Mutating a minibinder against PurQ

The target is phosphoribosylformylglycinamidine synthase subunit PurQ.

Target sequence: MTARIGVVTFPGTLDDVDAARAARQVGAEVVSLWHADADLKGVDAVVVPGGFSYGDYLRAGAIARFAPVMDEVVAAADRGMPVLGICNGFQVLCEAGLLPGALTRNVGLHFICRDVWLRVASTSTAWTSRFEPDADLLVPLKSGEGRYVAPEKVLDELEGEGRVVFRYHDNVNGSLRDIAGICSANGRVVGLMPHPEHAIEALTGPSDDGLGLFYSALDAVLTG

Starting binder sequence: MSPIRARIEEEPNRTIYDLEGEEEDIYQLLRQLRQANQRLSDEDVDGYYEWSLEDLSDPRMRLKLFAFGDVEEAEEVFEEFGVEIEE

The predicted pose of the binder on its target:
């Protein structure tokens, strides 16, 4: 059985082809999920990519939240389907209520585009089961509004429930508690600001460390 | 060996370079542009590149490069790699 990973495409999305490349590299069948279609086409997991440059900020994610496809993604996530939101996709998942908190302007008020080191803080999610605890990943960060924020009580809940999934080694954007990515309560929805789909082979990216998220998703699909 | 070919699209706030070439040449060009991003960020220059990669037919690839702000380094890299601009 071949896992079918849906990649959501919005008008002007750039990273959807990169997410598709990553999914194919781990052996999945890729299904394009057009934003205006309320149909997931029987996929087993969904990736919501980012794609706008410094325009990744709140407005783009808020508009994308209302796309017809996102109603189906929310419903599928509620039924336990693995969902990954990358960059703008993370923002969309927060706007949709699948993940808590928000992304806001970087603390330095400028766009950041560099490779960053992440630490895997939880391997108990559908998207991180293939990593060793405390694994270090080198992946690109490219955003102007990548600062994760949430009320203190929400941050305490995330910590106490083991829902911080990735942390920055060197916190370049001011994200609270160094949070680079989080998960839902059942661990099947993950959002992160850096781009694992651009870290799938050393010749085109800083590493291949991003493949582990996609391999993890295959495992989650096969066991579910 | 066929050179990397580029189409250029100007938009108000960015330049789009739609490059097509062989895998190895695209990889090396992208590596240089990624290094340029690092330098621009280190120097706090108001400019950067974004990119996406698409496999075409082996060994052909498409690199869409999005240049924001003052990033004249792309043209220097293009010249080094013999990129041919198409109109």
């Amino acid at each position: 059985m071949t896992a079918r990973i849906g990649v959501v495409t919005f008008p002007g999305t750039l990273d959807d082809v990169d997410a598709a490349r990553a999914a194919r590299q781990v052996g999945a069948e890729v299904v394009s999920l057009w934003h205006a279609d309320a149909d997931l086409k029987g996929v087993d997991a969904v990736v919501v990519p980012g794609g706008f440059s410094y325009g990744d900020y709140l407005r783009a994610g808020a508009i994308a939240r209302f796309a017809p496809v996102m109603d189906e993604v929310v419903a599928a996530a509620d039924r336990g389907m693995p969902v990954l939101g990358i960059c703008n996709g993370f923002q969309v998942l927060c706007e949709a209520g699948l993940l808590p908190g928000a992304l806001t302007r970087n603390v330095g008020l400028h766009f950041i585009c560099r490779d960053v080191w992440l630490r895997v803080a939880s391997t108990s999610t559908a998207w991180t089961s293939r990593f060793e605890p405390d694994a270090d990943l080198l992946v690109p960060l490219k955003s102007g509004e990548g600062r994760y924020v949430a009320p203190e009580k929400v941050l305490d809940e995330l910590e106490g429930e083991g829902r911080v999934v990735f942390r920055y080694h060197d916190n370049v954007n001011g994200s609270l508690r160094d949070i680079a990515g989080i998960c839902s309560a059942n661990g099947r929805v993950v959002g992160l600001m850096p781009h694992p789909e651009h870290a799938i082979e050393a010749l085109t990216g800083p590493s291949d460390d991003g493949l582990g998220l996609f391999y993890s998703a295959l495992d989650a699909v096969l066991t579910g | 060996m066929s050179p990397i070919r580029a189409r250029i699209e100007e938009e108000p706030n960015r330049t789009i370079y739609d490059l097509e070439g062989e895998e190895e040449d695209i990889y090396q060009l992208l590596r240089q542009l990624r290094q340029a991003n690092q330098r621009l960020s280190d120097e706090d220059v108001d400019g950067y590149y974004e990119w996406s990669l698409e496999d075409l037919s082996d060994p052909r690839m498409r690199l869409k490069l999005f240049a924001f702000g003052d990033v004249e380094e792309a043209e220097e890299v293009f010249e080094e790699f013999g990129v041919e601009i198409e109109e």

All structures here are computed models, so every effect on binding is a prediction, not a measurement.

How does S41Y/F66L, in the binder's first helix and fourth strand, compare with the starting design?

Result: It comes out far ahead in the prediction. S41 only grazed target C113 and R114, whereas Y41 lies against R114 and hydrogen-bonds to it, although binder D42 loses its salt bridge there. L66 makes less contact with target L14 than F66 did. Tyrosine's longer reach is a plausible benefit, but neither mutation is tested alone. Both are carried forward.

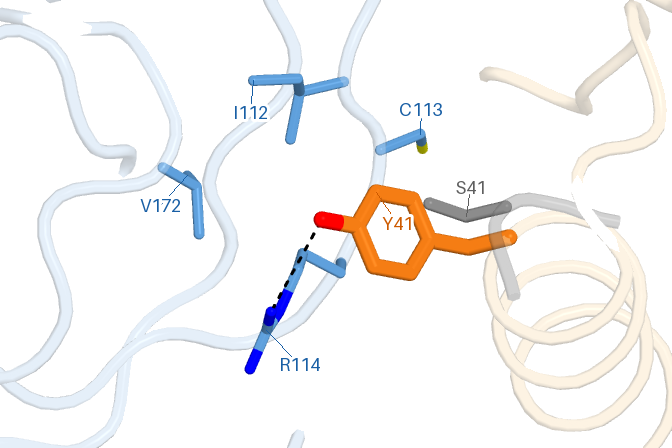
S41Y beside target I112, C113, R114 and V172, with the old side chain gray, the new one orange and target residues blue. Here and below, any dashes link polar atoms that lie close in one sampled model; the text counts only contacts that most of the models share.

What happens when R34Q/Y49F/S52D is added to the best design so far?

Result: The calculation strongly disfavors it, and no reliable pose emerges. Binder R34, in the first helix, had formed a salt bridge with target D115, which neutral glutamine cannot do. In the third strand, Y49 barely reached target C113, while S52 hydrogen-bonded to the backbone of target L14. Aspartate at 52 might be repelled by target D15 and D18, though the mutations' effects cannot be separated.

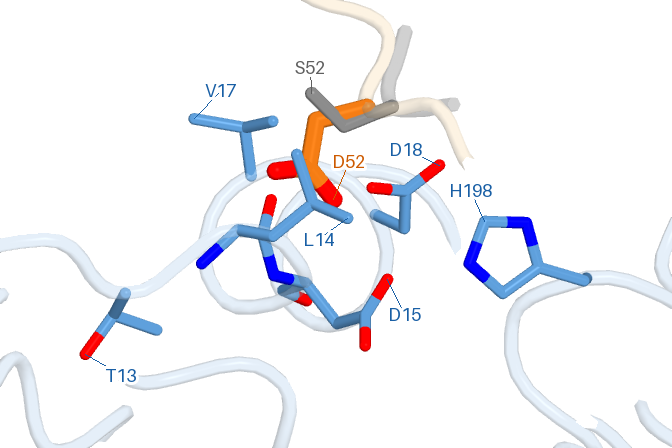
S52D laid onto the earlier design's pose, near target L14, D15, V17 and D18.

How does the binder fare with R34N/L53Q?

Result: This is a far poorer predicted binder, with no dependable pose. Asparagine removes the charge facing target D115. In the third strand, binder L53 had rested against target R21 and T204 while its backbone hydrogen-bonded to target D18. Glutamine retains that backbone but offers a polar side chain, so lost nonpolar packing may add to the cost.

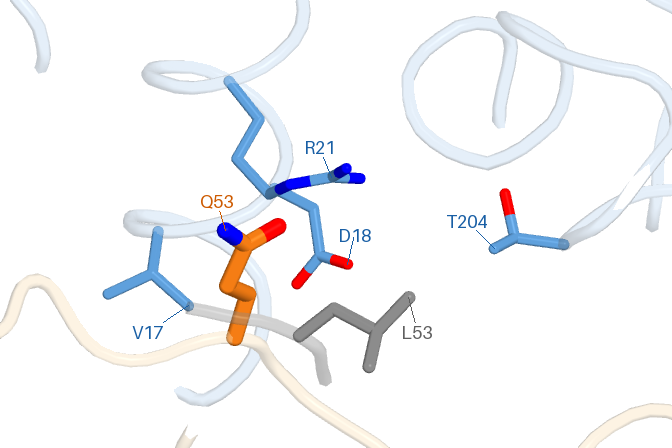
L53Q laid onto the earlier design's pose, with target V17, D18, R21 and T204.

What does R34Y do on its own?

Result: The mutant falls far behind in the prediction. Binder Y34 hydrogen-bonds to target D115 and touches P206, but the salt bridge and the contact with target G205 are gone. Binder W51 also loses target H198, and binder Y48 loses target C113. A neutral hydrogen bond seems a poor substitute for arginine's charge and flexible reach.

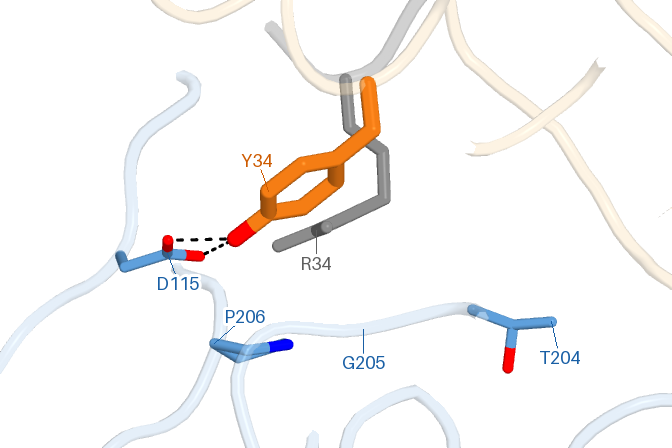
R34Y with target D115, T204, G205 and P206.

What is the effect of Y48D/E54P, both in the binder's third strand?

Result: It is heavily disfavored by the calculation, which cannot place the binder with confidence. Binder Y48 had covered target F111 and C113, a nonpolar patch ill suited to a small, charged aspartate. Binder E54 had leaned on target V17, and proline, lacking a backbone NH, may distort the strand. Either could be responsible.

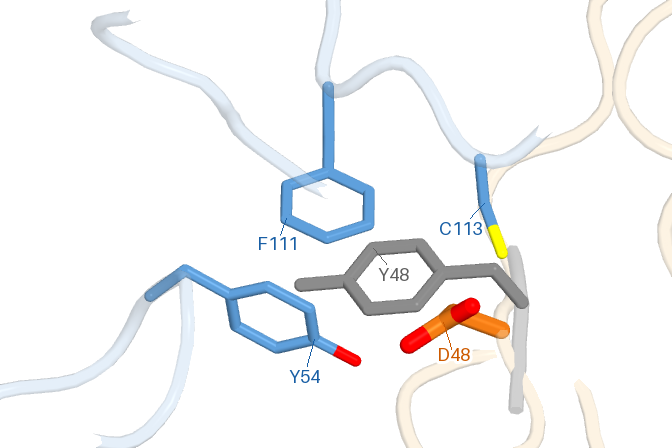
Y48D with target Y54, F111 and C113.

Where does L30Q/R34N/W51S stand against the best design so far?

Result: It ends up far behind in the prediction, without a trustworthy pose. In the first helix, binder L30 had touched target T204 and R34 had paired with target D115. In the third strand, W51 had both packed against and hydrogen-bonded to target H198. The replacements give up nonpolar surface, charge and a ring all at once, leaving the blame unassigned.

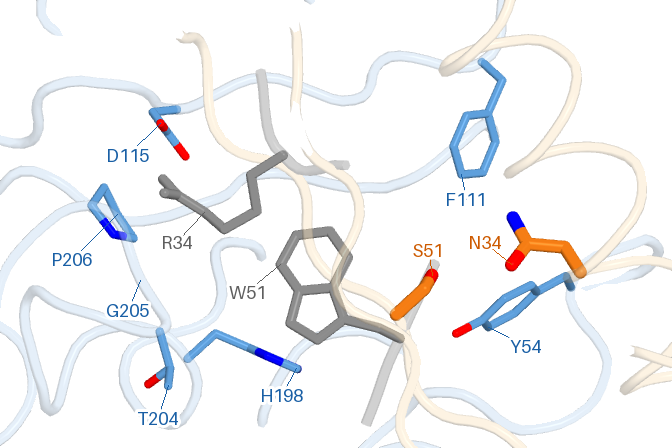
W51S and R34N with target residues including F111, D115, H198 and T204.

How does the calculation judge Y27K/Y41W/L53F?

Result: The mutant is a poorer predicted binder. In the first helix, K27 turns tyrosine's hydrogen bond with target E201 into a salt bridge, but sits near the positive target R21. Binder W41 spreads over target I112, R114 and V172 without the hydrogen bond to R114. F53 keeps leucine's partners, while neighboring binder E54 and D55 lose packing on target V17 and R21. The larger rings may fit less well, but this mutant cannot settle that.

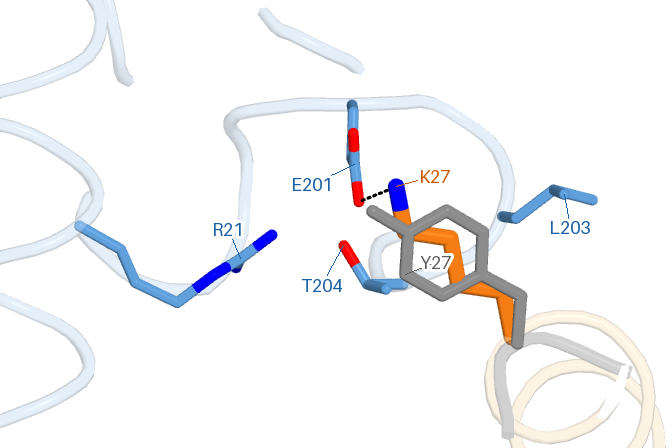
Y27K with target R21, E201, L203 and T204.

What follows from L30T/R31W, at adjacent positions in the binder's first helix?

Result: The prediction puts it behind. The shorter T30 scarcely reaches target T204, which leucine packed against. Binder R31 had brushed target A202 and L203, and W31 finds no lasting partner. Binder R34 gains a hydrogen bond to the backbone of target T204, but binder W51 loses target H198. Looser packing in this region may explain the drop.

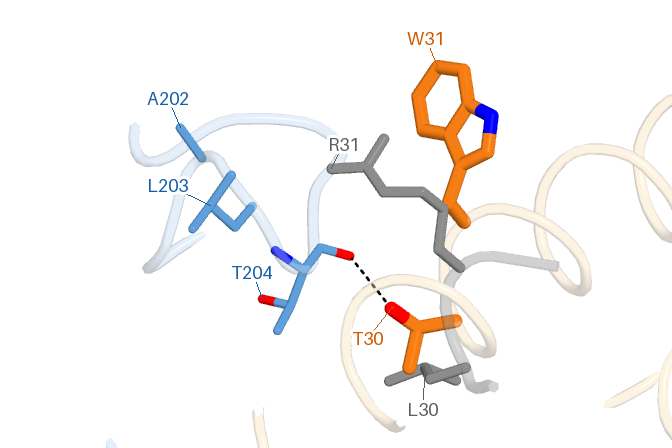
L30T and R31W with target A202, L203 and T204.

How does the charge reversal E54R affect the binder?

Result: It is disfavored by the calculation. Binder R54 only skims target V17, where glutamate made firm contact, and binder D55 stops packing against target R21. Hydrogen bonds from binder Y27 to target E201 and binder W51 to target H198 also disappear. A positive charge may be unwelcome near R21, though that is an inference.

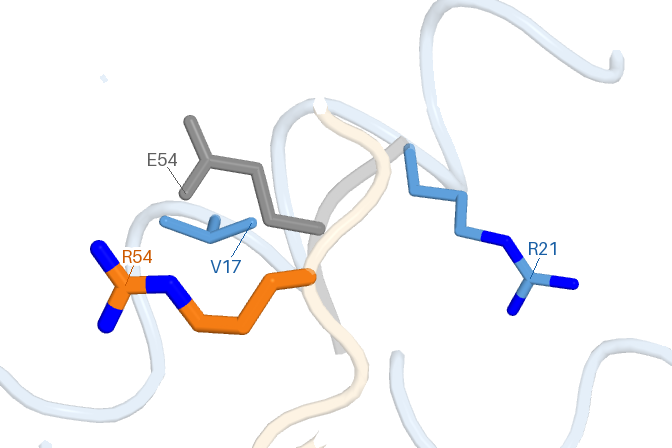
Binder E54R with target V17 and R21.

What about Y27L/R34M/E54K?

Result: This mutant is a much poorer predicted binder, and its pose is unresolved. Leucine cannot repeat binder Y27's hydrogen bond to target E201, methionine cannot form a salt bridge with target D115, and lysine reverses the charge beside target V17. The outcome agrees with the earlier single mutations at 34 and 54, without revealing each one's share.

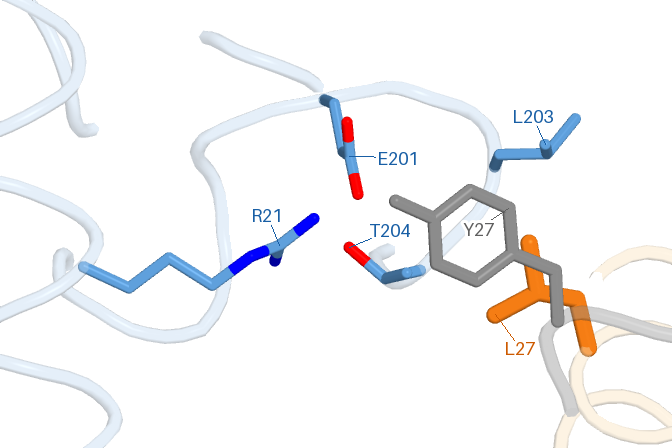
Y27L with target R21, E201, L203 and T204.

What does the single mutation W51V do in the binder's third strand?

Result: It comes out far behind in the prediction. Binder V51 touches target T204 but loses tryptophan's packing and hydrogen bond with target H198. The pose shifts: binder Y48 leaves target F111 and engages D115, and binder Y27 loses target E201 and T204. A ring able to reach H198 probably helps seat the binder.

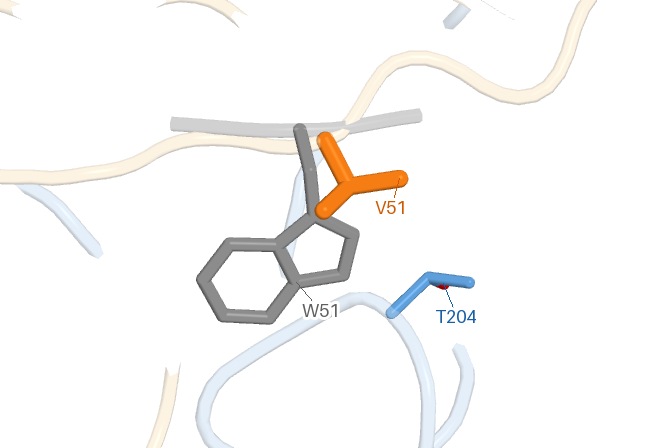
W51V with target T204, the old binder laid onto the new pose.

How does L30K/E54D compare with the best design so far?

Result: The two are about level in the prediction, and the mutations are not kept. Binder K30 still packs against target T204 and adds a hydrogen bond, while D54 retains the negative charge and the contact with target V17. Binder W51 loses target H198, but binder E50 gains a salt bridge with target K142 and binder N37 bonds to the backbone of target C113. Gains and losses may cancel.

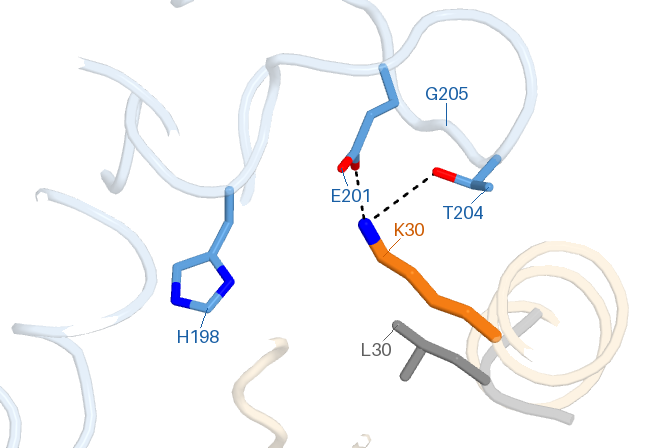
L30K with target H198, E201, T204 and G205.

What happens with Y27K alone?

Result: The calculation favors it, and it is carried forward. Binder K27 forms a salt bridge with target E201 and keeps contact with L203 and T204, apparently outweighing its closeness to target R21. Binder R34 and W51 also settle against target T204, although W51 loses its hydrogen bond to target H198. This suggests that Y41W, L53F or their combination held back the earlier mutant containing K27.

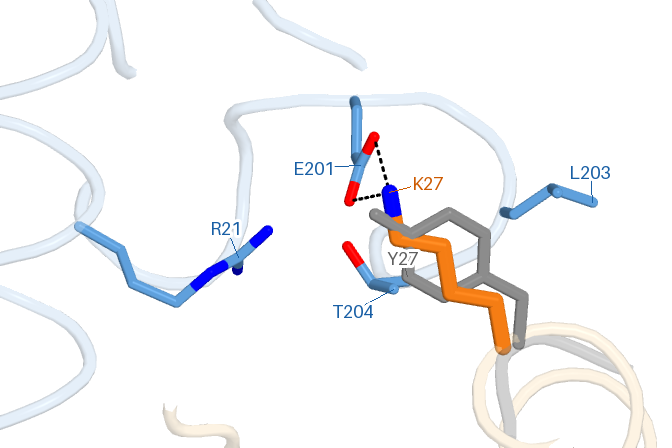
Y27K with target R21, E201, L203 and T204.

How does the binder respond to Y49I/E50L/W51H, all in its third strand?

Result: It is a better predicted binder, and all three mutations are kept. I49, like tyrosine, barely meets target C113. L50 gives up a salt bridge with target K142 but packs among target Y54, F111 and K142, surroundings that suit a nonpolar side chain. H51 keeps a ring against target H198 and restores the hydrogen bond. Binder R14 also gains a hydrogen bond to the backbone of target Y54. No one mutation can be credited.

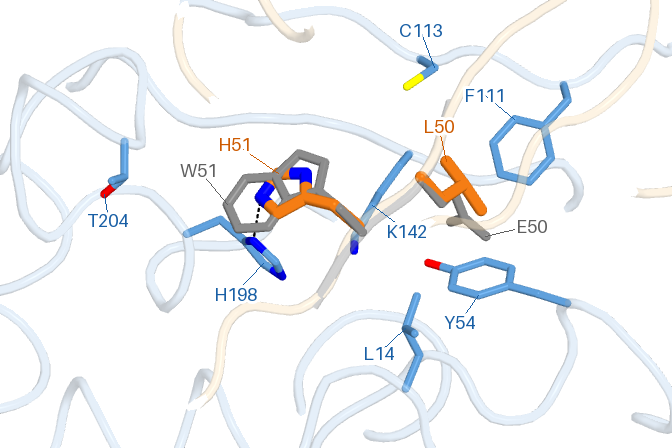
W51H and E50L with target residues including Y54, F111, K142 and H198.

What is the outcome of R14K/Y41A/L50W?

Result: The mutant lands far behind in the prediction. Binder K14, in the second strand, loses the bond to target Y54, and A41 touches target R114 without hydrogen-bonding. W50 leaves target Y54 and F111, bonding to target D15 and reaching toward P140, H195 and H198. The pose shifts, and binder H51 loses its bond to target H198. Tryptophan may be too bulky here, though the loss of tyrosine could also matter.

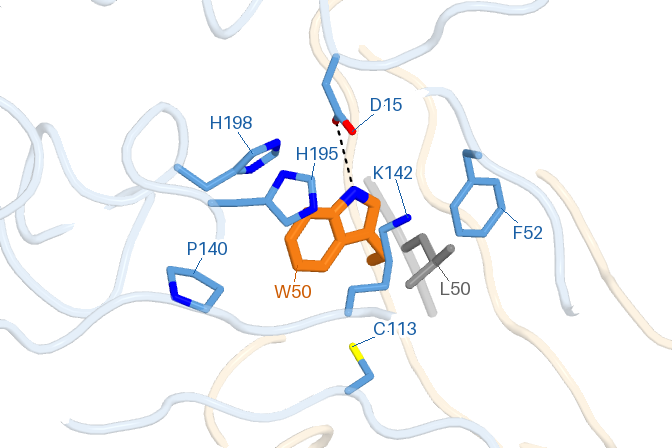
L50W with target residues including D15, P140, K142, H195 and H198.

How does L19Q/L50E fare?

Result: It is strongly disfavored by the calculation. Binder E50 regains the salt bridge with target K142 but sits near the negative target D15, and the pose shifts. Binder position 19, in the second strand, has no steady target contact as either residue. Glutamine there might disturb the binder's own packing, something the interface contacts cannot show.

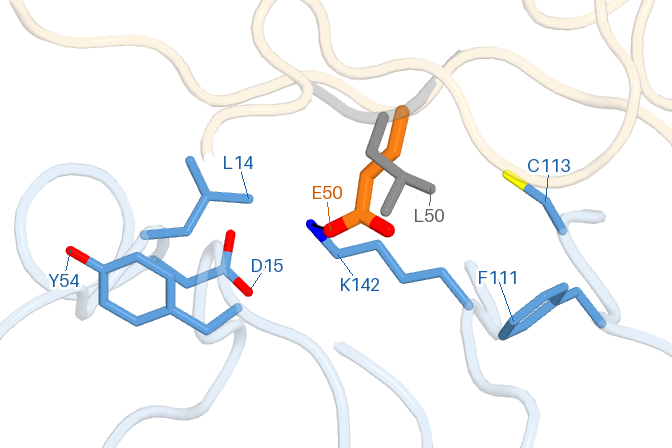
L50E with target residues including D15, Y54, F111 and K142.

What does R14H do in the binder's second strand?

Result: Predicted binding is essentially unchanged, and R14 stays. Binder H14 makes no lasting target contact, so arginine's hydrogen bond to the backbone of target Y54 appears to contribute little. That also makes R14K a less likely cause of the earlier large drop.

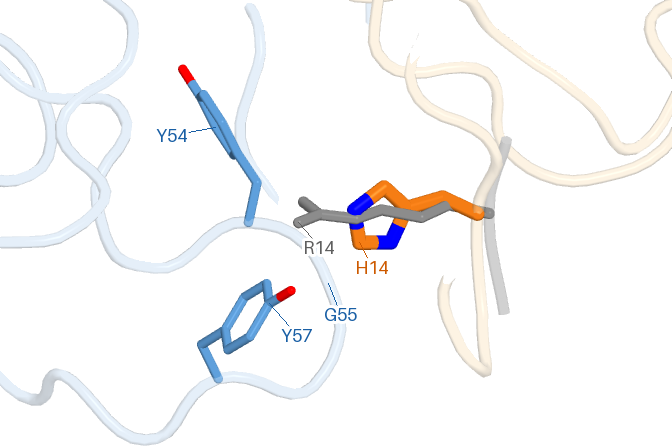
Binder R14H with target Y54, G55 and Y57.

How does L50E/F68Y compare with the best design so far?

Result: The calculation rates them about equal, and neither mutation is kept. Binder E50 packs against target L14, F111 and K142 and forms the salt bridge with K142. In the fourth strand, F68 only grazed target Y54, and Y68 has no steady contact. Glutamate thus seems acceptable at 50, which points toward L19Q in the earlier pair, although L50E is never tested alone.

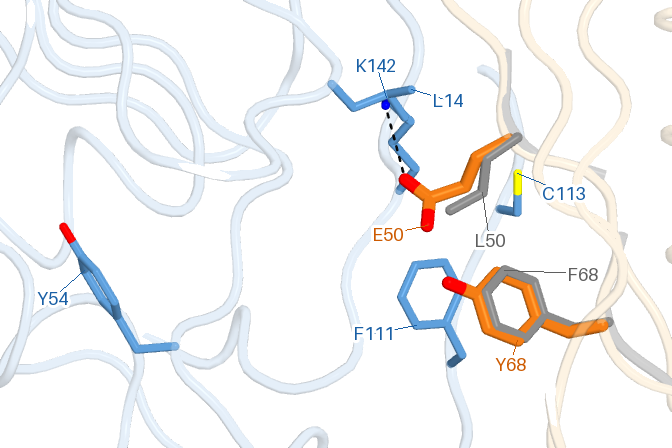
L50E and F68Y with target L14, Y54, F111, C113 and K142.

The best design overall carries Y27K/S41Y/Y49I/E50L/W51H/F66L. It is a far better predicted binder than the starting design, with a confidently modeled interface.

Final binder sequence: MSPIRARIEEEPNRTIYDLEGEEEDIKQLLRQLRQANQRLYDEDVDGYILHSLEDLSDPRMRLKLLAFGDVEEAEEVFEEFGVEIEE

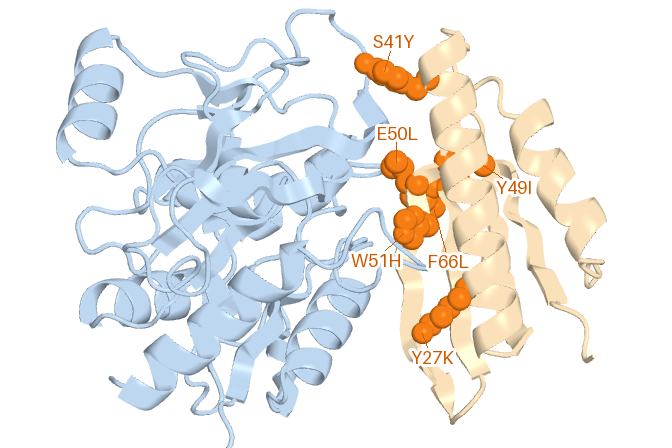
The final complex, with the target pale blue, the binder pale orange and side chains that differ from the start as orange spheres.

The predictions favor an interface carried by the binder's first helix and third strand. Along the helix, they favor lysine at 27 facing target E201 and arginine at 34 facing target D115. Position 30 appears to need enough length to reach target T204, as leucine and lysine have. Tyrosine at 41 bonds to target R114, though its benefit is seen only together with F66L.

Along the strand, the predictions favor a ring at 51 within reach of target H198, either histidine or tryptophan, and an acidic residue at 54 beside target V17. Position 50 accepts leucine or glutamate against target F111 and K142. The best design also retains Y48 on target F111 and C113, L53 against target R21 and T204, and D55 paired with target R21, although none of these is tested alone.

The clearest predicted penalties come from replacing binder R34 with tyrosine, shrinking the ring at 51 to valine and putting arginine at 54. Evidence from combined mutations also cautions against tryptophan at 50, aspartate at 48 or 52, proline at 54 and glutamine at 19 or 53.